Scientist: The target is a bacteriocin immunity protein from Lactiplantibacillus, or possibly one domain of it: MSATLKTRLAAKNTIQELLQRLLRRPAPSVELLDIIDVLTEINQKIDTTNEPAVIVTHLVAYIRCTASGGQVVFNRDELSLITQLSEFGHLASQVNQDRTDSADKAQFYGCFEAIPRH

The starting design is a 93-residue minibinder: EEEREELEEVIERIYRIGEEAAERVREEYDVSDIERIVLDAFIEGDRVFADLWVEDEDGEEVALLLPDARNYTREQAERLFLYLIDVLRRQRQ

Computed backbone of the complex, before any changes:
């Protein structure tokens, strides 16, 4: 089994656990709902992406920017999962980073995909 | 390279701001039930991020994530720490 497949599975498991925890929150804010939408989308796409660490790096930046905008507070377990995703994303090259707006939800959707709104 | 070194200098400044803010919060407010008041700063890509978190005497923790910490002031960090302390205290009730 290739190293890429193993790291992809670890990242997917971390995404799924974070998603599961956030879905249990009562009365989620618009910002939290946006984070949940993006986590859901990346959970589907991480299976087939050619660069899973790059997409996870963008995911973590999105979570940080969007959570800050809505003052979304995380507990210890949630922060630990976000940190694990950040560590996984450190496998991505830093030299070719796109300066896409990190808070732009659309970056995770294809041009023909409907973007959930809240 | 030069951009990385500039960001590392920003990191050092932000750590100092966080330490000063935590000291100010402990000096001016009754936070004896709060064990730790921490700002962690780090570089990811070309951005400086910070995680602010507080921990009570029972080990319960809440955190707020900052996506661009370069321009944060000590006063802003103080207000965010106080907000987190309030959140943590409400969760204990």
């Amino acid at each position: 089994m290739s190293a890429t497949l193993k790291t992809r599975l670890a990242a997917k498991n971390t995404i799924q656990e974070l998603l599961q925890r956030l879905l249990r929150r009562p009365a989620p804010s618009v910002e939290l709902l946006d984070i949940i939408d993006v986590l859901t989308e990346i959970n589907q796409k991480i299976d087939t992406t050619n660069e899973p660490a790059v997409i996870v790096t963008h995911l973590v930046a999105y979570i940080r920017c969007t959570a800050s905008g809505g003052q979304v507070v995380f507990n210890r377990d949630e922060l630990s999962l976000i940190t694990q995703l950040s560590e996984f994303g450190h496998l991505a090259s830093q030299v070719n980073q796109d300066r896409t707006d990190s808070a732009d939800k659309a970056q995770f959707y294809g041009c023909f995909e409907a973007i959930p709104r809240h | 390279e030069e951009e990385r070194e500039e960001l590392e200098e920003v990191i050092e400044r932000i750590y100092r701001i966080g330490e000063e803010a935590a000291e100010r919060v402990r000096e001016e407010y009754d936070v004896s039930d709060i064990e730790r008041i921490v700002l962690d700063a780090f570089i990811e890509g070309d951005r400086v991020f910070a995680d602010l978190w507080v921990e009570d005497e029972d080990g319960e923790e809440v955190a707020l994530l900052l996506p661009d910490a370069r321009n944060y002031t000590r006063e802003q960090a103080e207000r965010l720490f106080l907000y987190l302390i309030d959140v943590l205290r409400r969760q204990r009730q």

Where do they meet?

Colleague: The binder's strands lie against target helix residues including R64, R76, I82 and H90, and loop residues including Q71 to N75, R99 and S102. Binder A63 pairs backbone to backbone with target F74, and the binder's second helix rests on target V73. All the structures and outcomes here are predicted by computation, and none is measured.

Scientist: What happens with G45→T and G59→Y in the binder?

Colleague: Predicted binding is far weaker, so the starting design remains the current lead. Originally, loop residue G45 grazes target Q97, and G59 in the third strand makes a backbone hydrogen bond to target R76. The variant has no reliable pose to inspect. A branched threonine or bulky tyrosine may fit poorly in place of glycine, but either could be responsible.

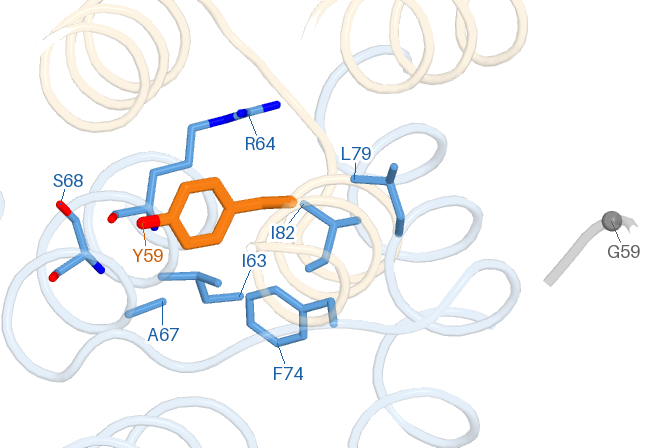
G59→Y is laid onto the earlier pose near target R64, F74, L79 and I82, with the old side chain gray, the new one orange and target residues blue. In every panel, a dashed line is a polar contact in that particular model; only those that persist from model to model count as bonds in the text.

Scientist: What about F49→Y?

Colleague: The modelled interaction gets stronger, and this becomes the current lead. Both rings pack against target R64 from the binder's second strand. Tyrosine keeps an aromatic face for the arginine and adds a hydroxyl, which may suit such polar surroundings, though no new hydrogen bond appears to explain the gain.

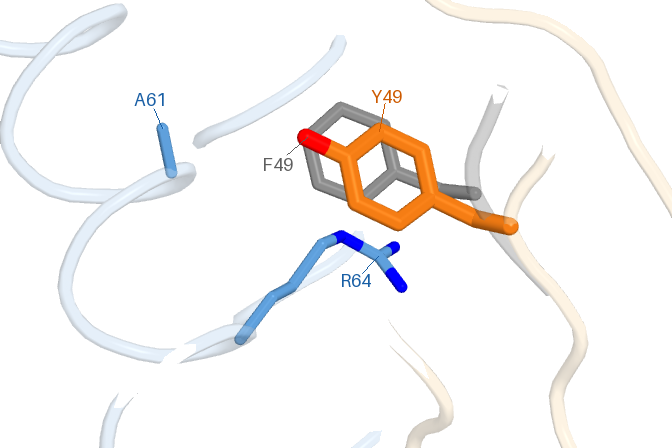
F49→Y is shown beside target A61 and R64.

Scientist: And V62→L with L66→I?

Colleague: Predicted binding is stronger, and both mutations join Y49 in the current lead. In the third strand, V62 lies against target V73, whereas the longer leucine meets target N75. Position 66 only brushes target S68 with either residue. Isoleucine's branched side chain generally favors strands and might steady this one, but the two contributions can't be separated.

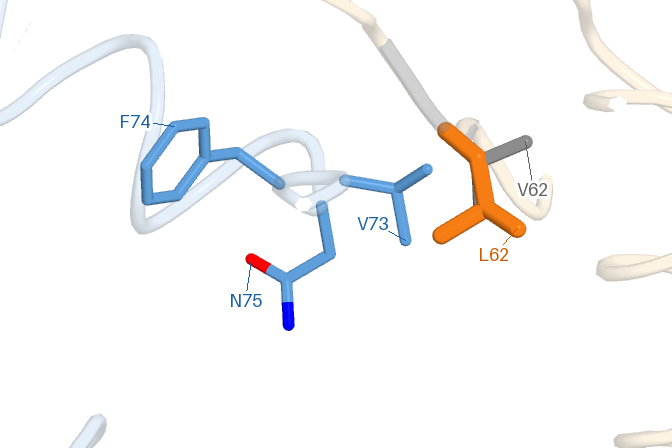
V62→L is shown with target V73, F74 and N75.

Scientist: What do E61→L and L62→G do?

Colleague: They strengthen the modelled interaction, and the current lead takes both. Binder position 61 gives up its salt bridge to target R76 but still packs against it, plausibly with leucine along the arginine's hydrocarbon stem. G62 loses the N75 contact and only skims target V73 and F74. Elsewhere, binder A63 gains packing on target L79, and binder E44 now packs against target H90 and recovers a hydrogen bond to it. The strand may seat better, though this pair alone doesn't show which mutation matters.

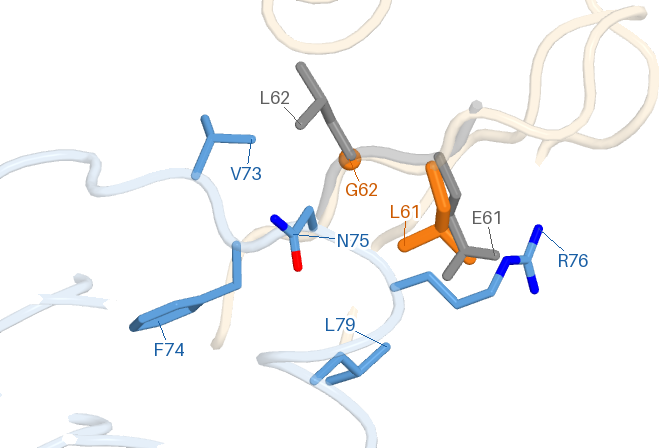
E61→L and L62→G are shown with target V73, F74, N75, R76 and L79.

Scientist: How does R74→V in the binder fare?

Colleague: Predicted binding is about the same, so the current lead stays. This position in the second helix makes no lasting target contact as arginine or valine, which probably explains why its charge is dispensable.

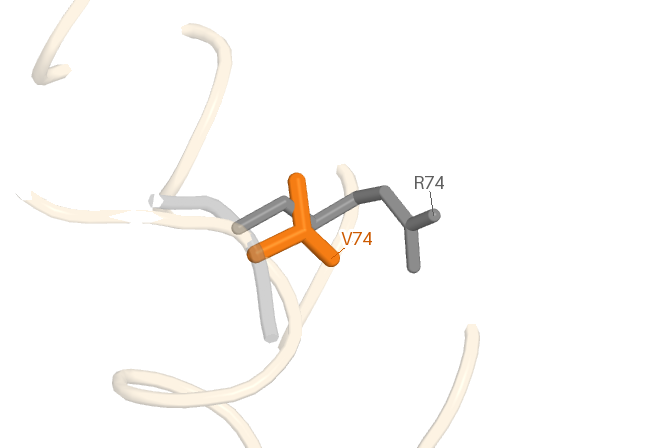
Binder R74→V is shown with no target residue near enough to draw.

Scientist: And V10→R together with D46→G?

Colleague: The modelled interaction is essentially unchanged, and neither is kept. Position 10, in the first helix, stays off the interface. Loop residue D46 has a salt bridge to target R99, while glycine merely grazes target Q97. Binder E44 also loses its contacts with target H90. These polar links seem to contribute little overall.

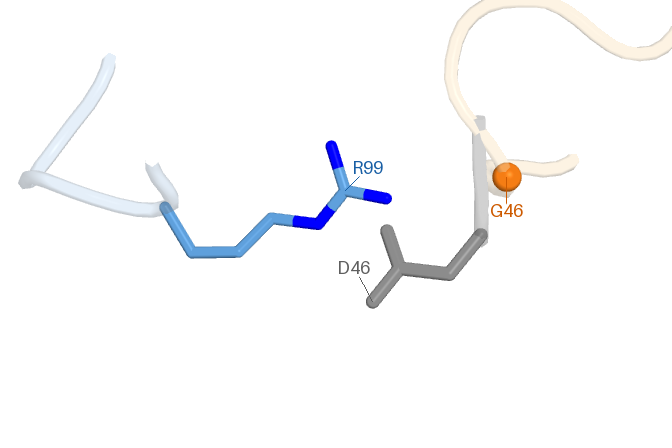
D46→G is shown with target R99.

Scientist: What about G45→N?

Colleague: It makes no real difference to predicted binding and is set aside. In the current lead, G45 has no persistent target contact, and asparagine only lightly touches target T57 and Q97. The loop appears to have room for a modest polar side chain without gaining from it.

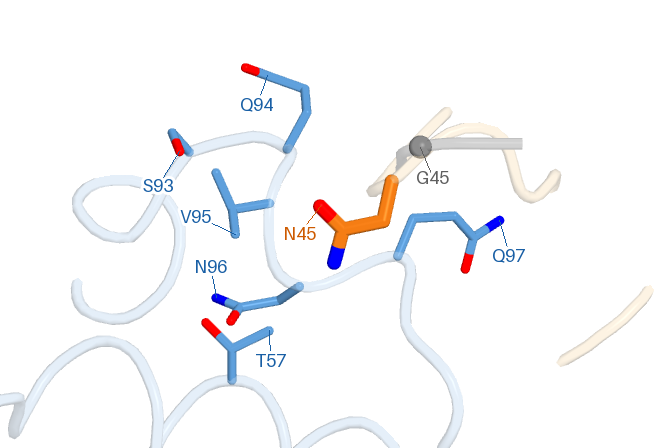
G45→N is shown near target T57 and the stretch from S93 to Q97.

Scientist: What does D46→G do alone?

Colleague: The modelled interaction holds level, and the current lead keeps D46. The salt bridge to target R99 disappears with nothing replacing it. Charge pairs at an interface's rim compete with water and often add little, which may be the case here.

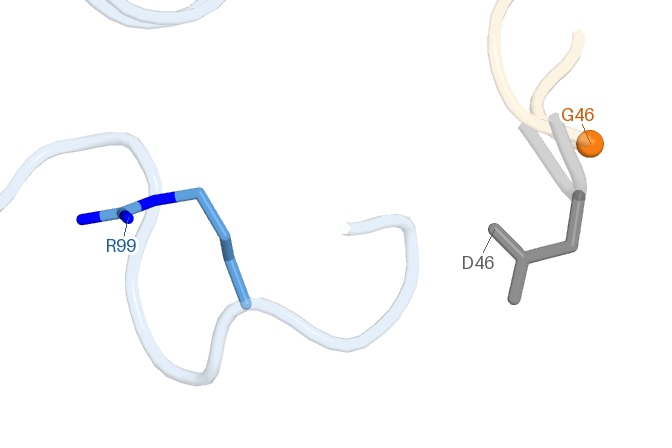
The single mutation D46→G is shown with target R99.

Scientist: And E35→A with G62→L?

Colleague: Predicted binding stays much as it is, so neither carries forward. Position 35, in the first strand, doesn't engage the target either way. L62 packs against target V73 and N75, where glycine hardly makes contact, and binder L61 gains a backbone hydrogen bond with target R76. But binder L65 leaves target I82, and binder Y83 and V87 leave target V73. The gains and losses may cancel.

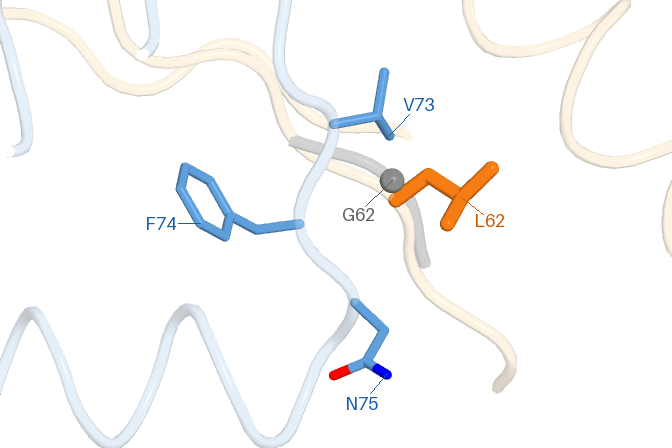
G62→L is shown with target V73, F74 and N75.

Scientist: How about P67→Y?

Colleague: There is no appreciable change in the modelled interaction, and proline stays. From the loop after the third strand, P67 rests on target C65 and S68. Tyrosine keeps C65, trades S68 for target R64 and S102, and hydrogen bonds to S102. The extra reach might be offset by losing proline's rigidity.

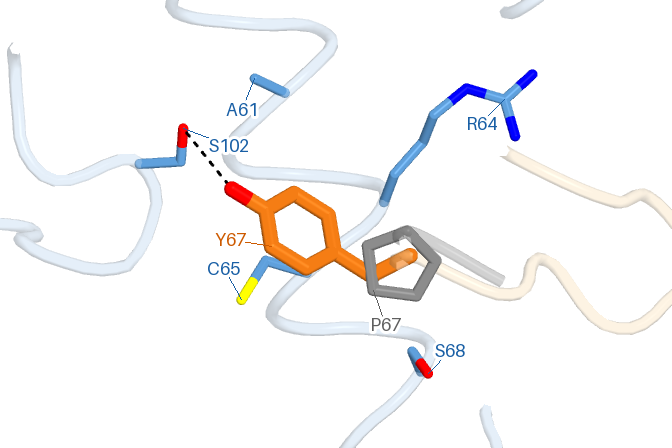
P67→Y is shown with target A61, R64, C65, S68 and S102.

Scientist: What comes of F42→L and G59→A?

Colleague: Predicted binding is similar, leaving the current lead in place. F42, in the first strand, packs against target R64, which leucine scarcely reaches, and binder E44 drops its hydrogen bond to target H90. A59 preserves the bond to target R76, as a backbone contact can with a different side chain. So the ring at 42 looks dispensable, and 59 accepts a small residue other than glycine.

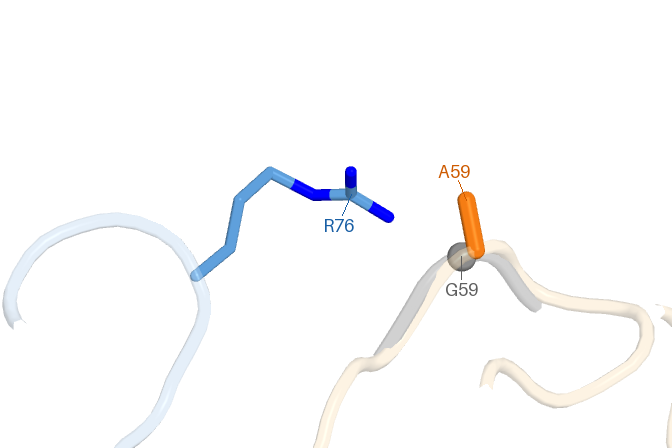
G59→A is shown with target R76.

Scientist: And R47→T with V87→F?

Colleague: The modelled interaction neither gains nor loses noticeably, and the pair is dropped. R47, in the second strand, hydrogen bonds to target S102, while the shorter threonine has no stable contact. Position 87, in the second helix, packs on target V73 with either hydrophobic side chain. Binder E44 loses its hold on target H90. Again, the outlying polar contacts appear expendable.

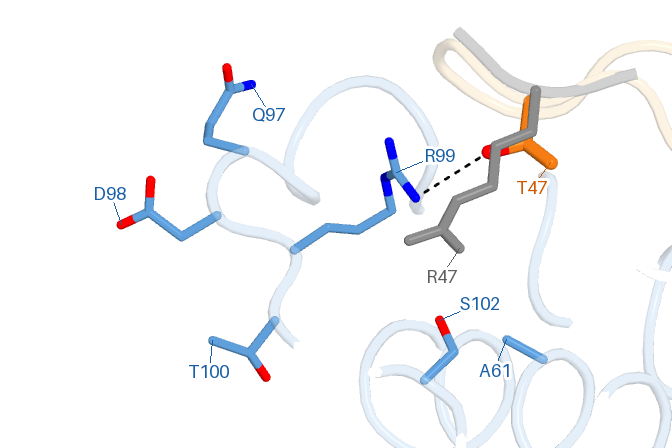
R47→T is shown with target A61, Q97 to T100, and S102.

Scientist: What about R47→M with L64→Q?

Colleague: Predicted binding is weaker, so the current lead is retained. M47 loses the bond to target S102, and binder E44 loses its bond to target H90. In the third strand, L64 packs against target Q71 and V73. Glutamine keeps Q71 and hydrogen bonds to the backbone of target A67, but abandons V73. The previous variant tolerates those same polar losses, so I suspect the missing hydrophobic contact, although L64→Q isn't isolated.

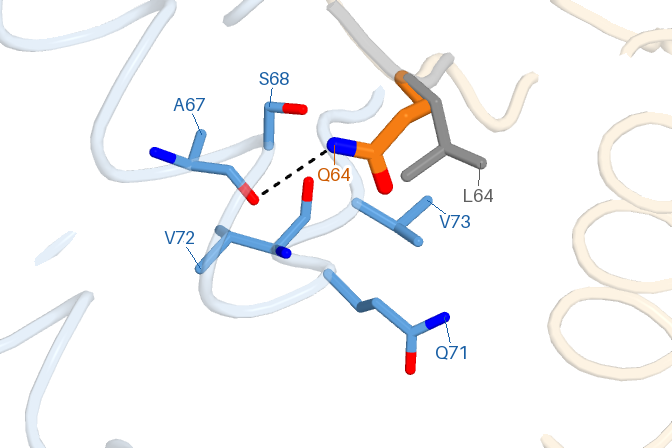
L64→Q is shown with target A67, S68, Q71, V72 and V73.

Scientist: And I66→A?

Colleague: The modelled interaction gets much weaker, and isoleucine stays. Both residues only brush target S68, so direct contact doesn't explain it. However, binder Y83 loses its packing on target V73. I infer that a large hydrophobic residue at 66 supports the binder's own fold, holding the third strand and second helix in position.

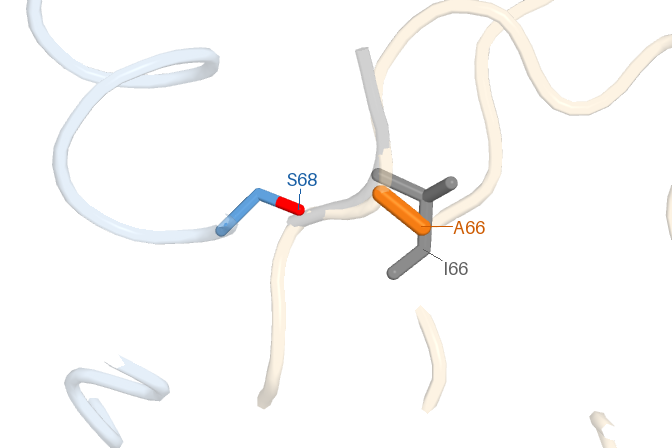
I66→A is shown with target S68.

Scientist: What does G62→L do by itself?

Colleague: Predicted binding barely moves, so G62 remains. Leucine again turns a faint contact into packing on target V73 and N75. Binder L61 gains its backbone bond with target R76, while binder Y83 and V87 come off V73. Since leucine and glycine do equally well here, the earlier gain from E61→L with L62→G probably comes from L61.

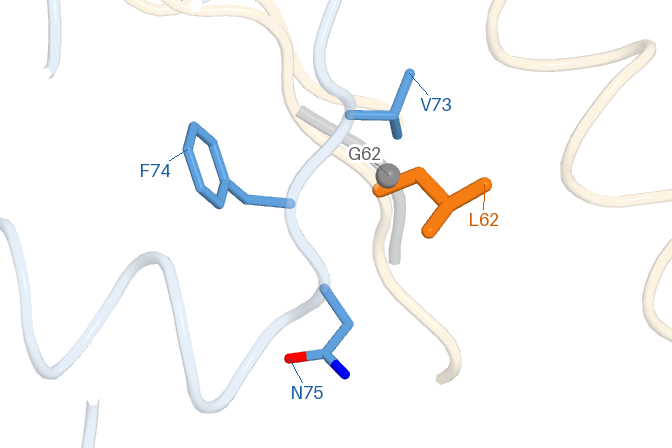
The single mutation G62→L is shown with target V73, F74 and N75.

Scientist: How does W53→E fare?

Colleague: The modelled interaction is comparable, and the mutation isn't adopted. W53, in the second strand, has no consistent target contact. Glutamate packs against target L79, and binder Y83 gains a hydrogen bond to the backbone of target Q71. A charged side chain is a poor partner for leucine, which may limit any benefit.

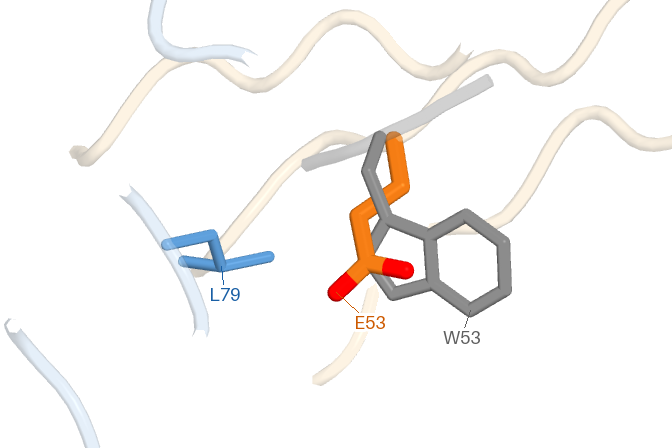
W53→E is shown with target L79.

Scientist: And G45→S with Y83→V?

Colleague: Predicted binding is practically unchanged, so the current lead stands. Serine adds packing against target Q97, which glycine lacks. Valine at 83 loses the tyrosine's contacts with target Q71 and V73, and binder E44 parts from target H90. Unless serine compensates, Y83 is dispensable, suggesting that its lost contact only partly explains the I66→A result.

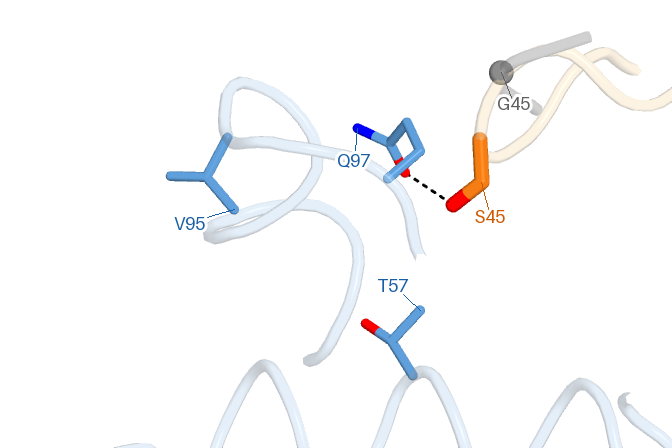
G45→S is shown with target T57, V95 and Q97.

Scientist: Which design is best overall?

Colleague: The one carrying F49→Y, E61→L, V62→G and L66→I. Its predicted binding is far stronger than the starting design's, and its interface is modelled with confidence: EEEREELEEVIERIYRIGEEAAERVREEYDVSDIERIVLDAFIEGDRVYADLWVEDEDGELGALLIPDARNYTREQAERLFLYLIDVLRRQRQ

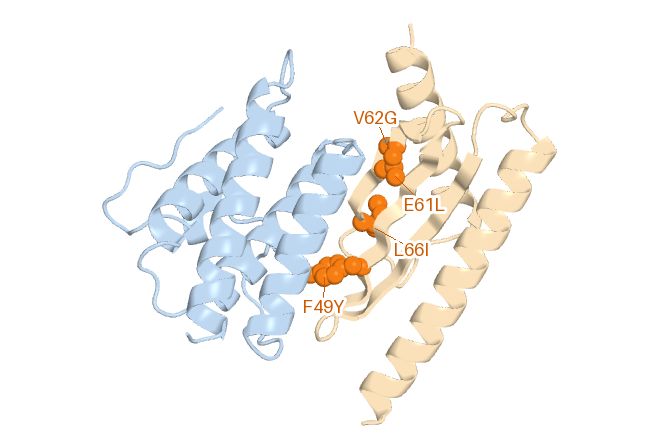
The final complex is shown with the target pale blue, the binder pale orange, and side chains that differ from the start as orange spheres.

Scientist: So what does this target want from a binder?

Colleague: The predictions favor a strand that pairs with target F74 through the backbone of binder A63, flanked by hydrophobic side chains: L61 against target R76, L64 against target Q71 and V73, and L65 against target R64, F74 and I82. Position 66 needs hydrophobic bulk, such as isoleucine, despite hardly meeting the target. At 49, tyrosine is preferred to phenylalanine against target R64.

The best design also pairs binder D51 with target R64 and binder E55 with target R76, and rests binder L84 on target V73, though no variant probes these. The polar contacts to target H90, R99 and S102 look optional, and added contacts at binder 45, 53, 62 or 67 bring no predicted gain alone or in the pairs examined.

The predictions argue most clearly against shrinking binder 66 to alanine. They also warn against combining T45 with Y59 and, more tentatively, against a polar residue at binder 64, where leucine covers target V73.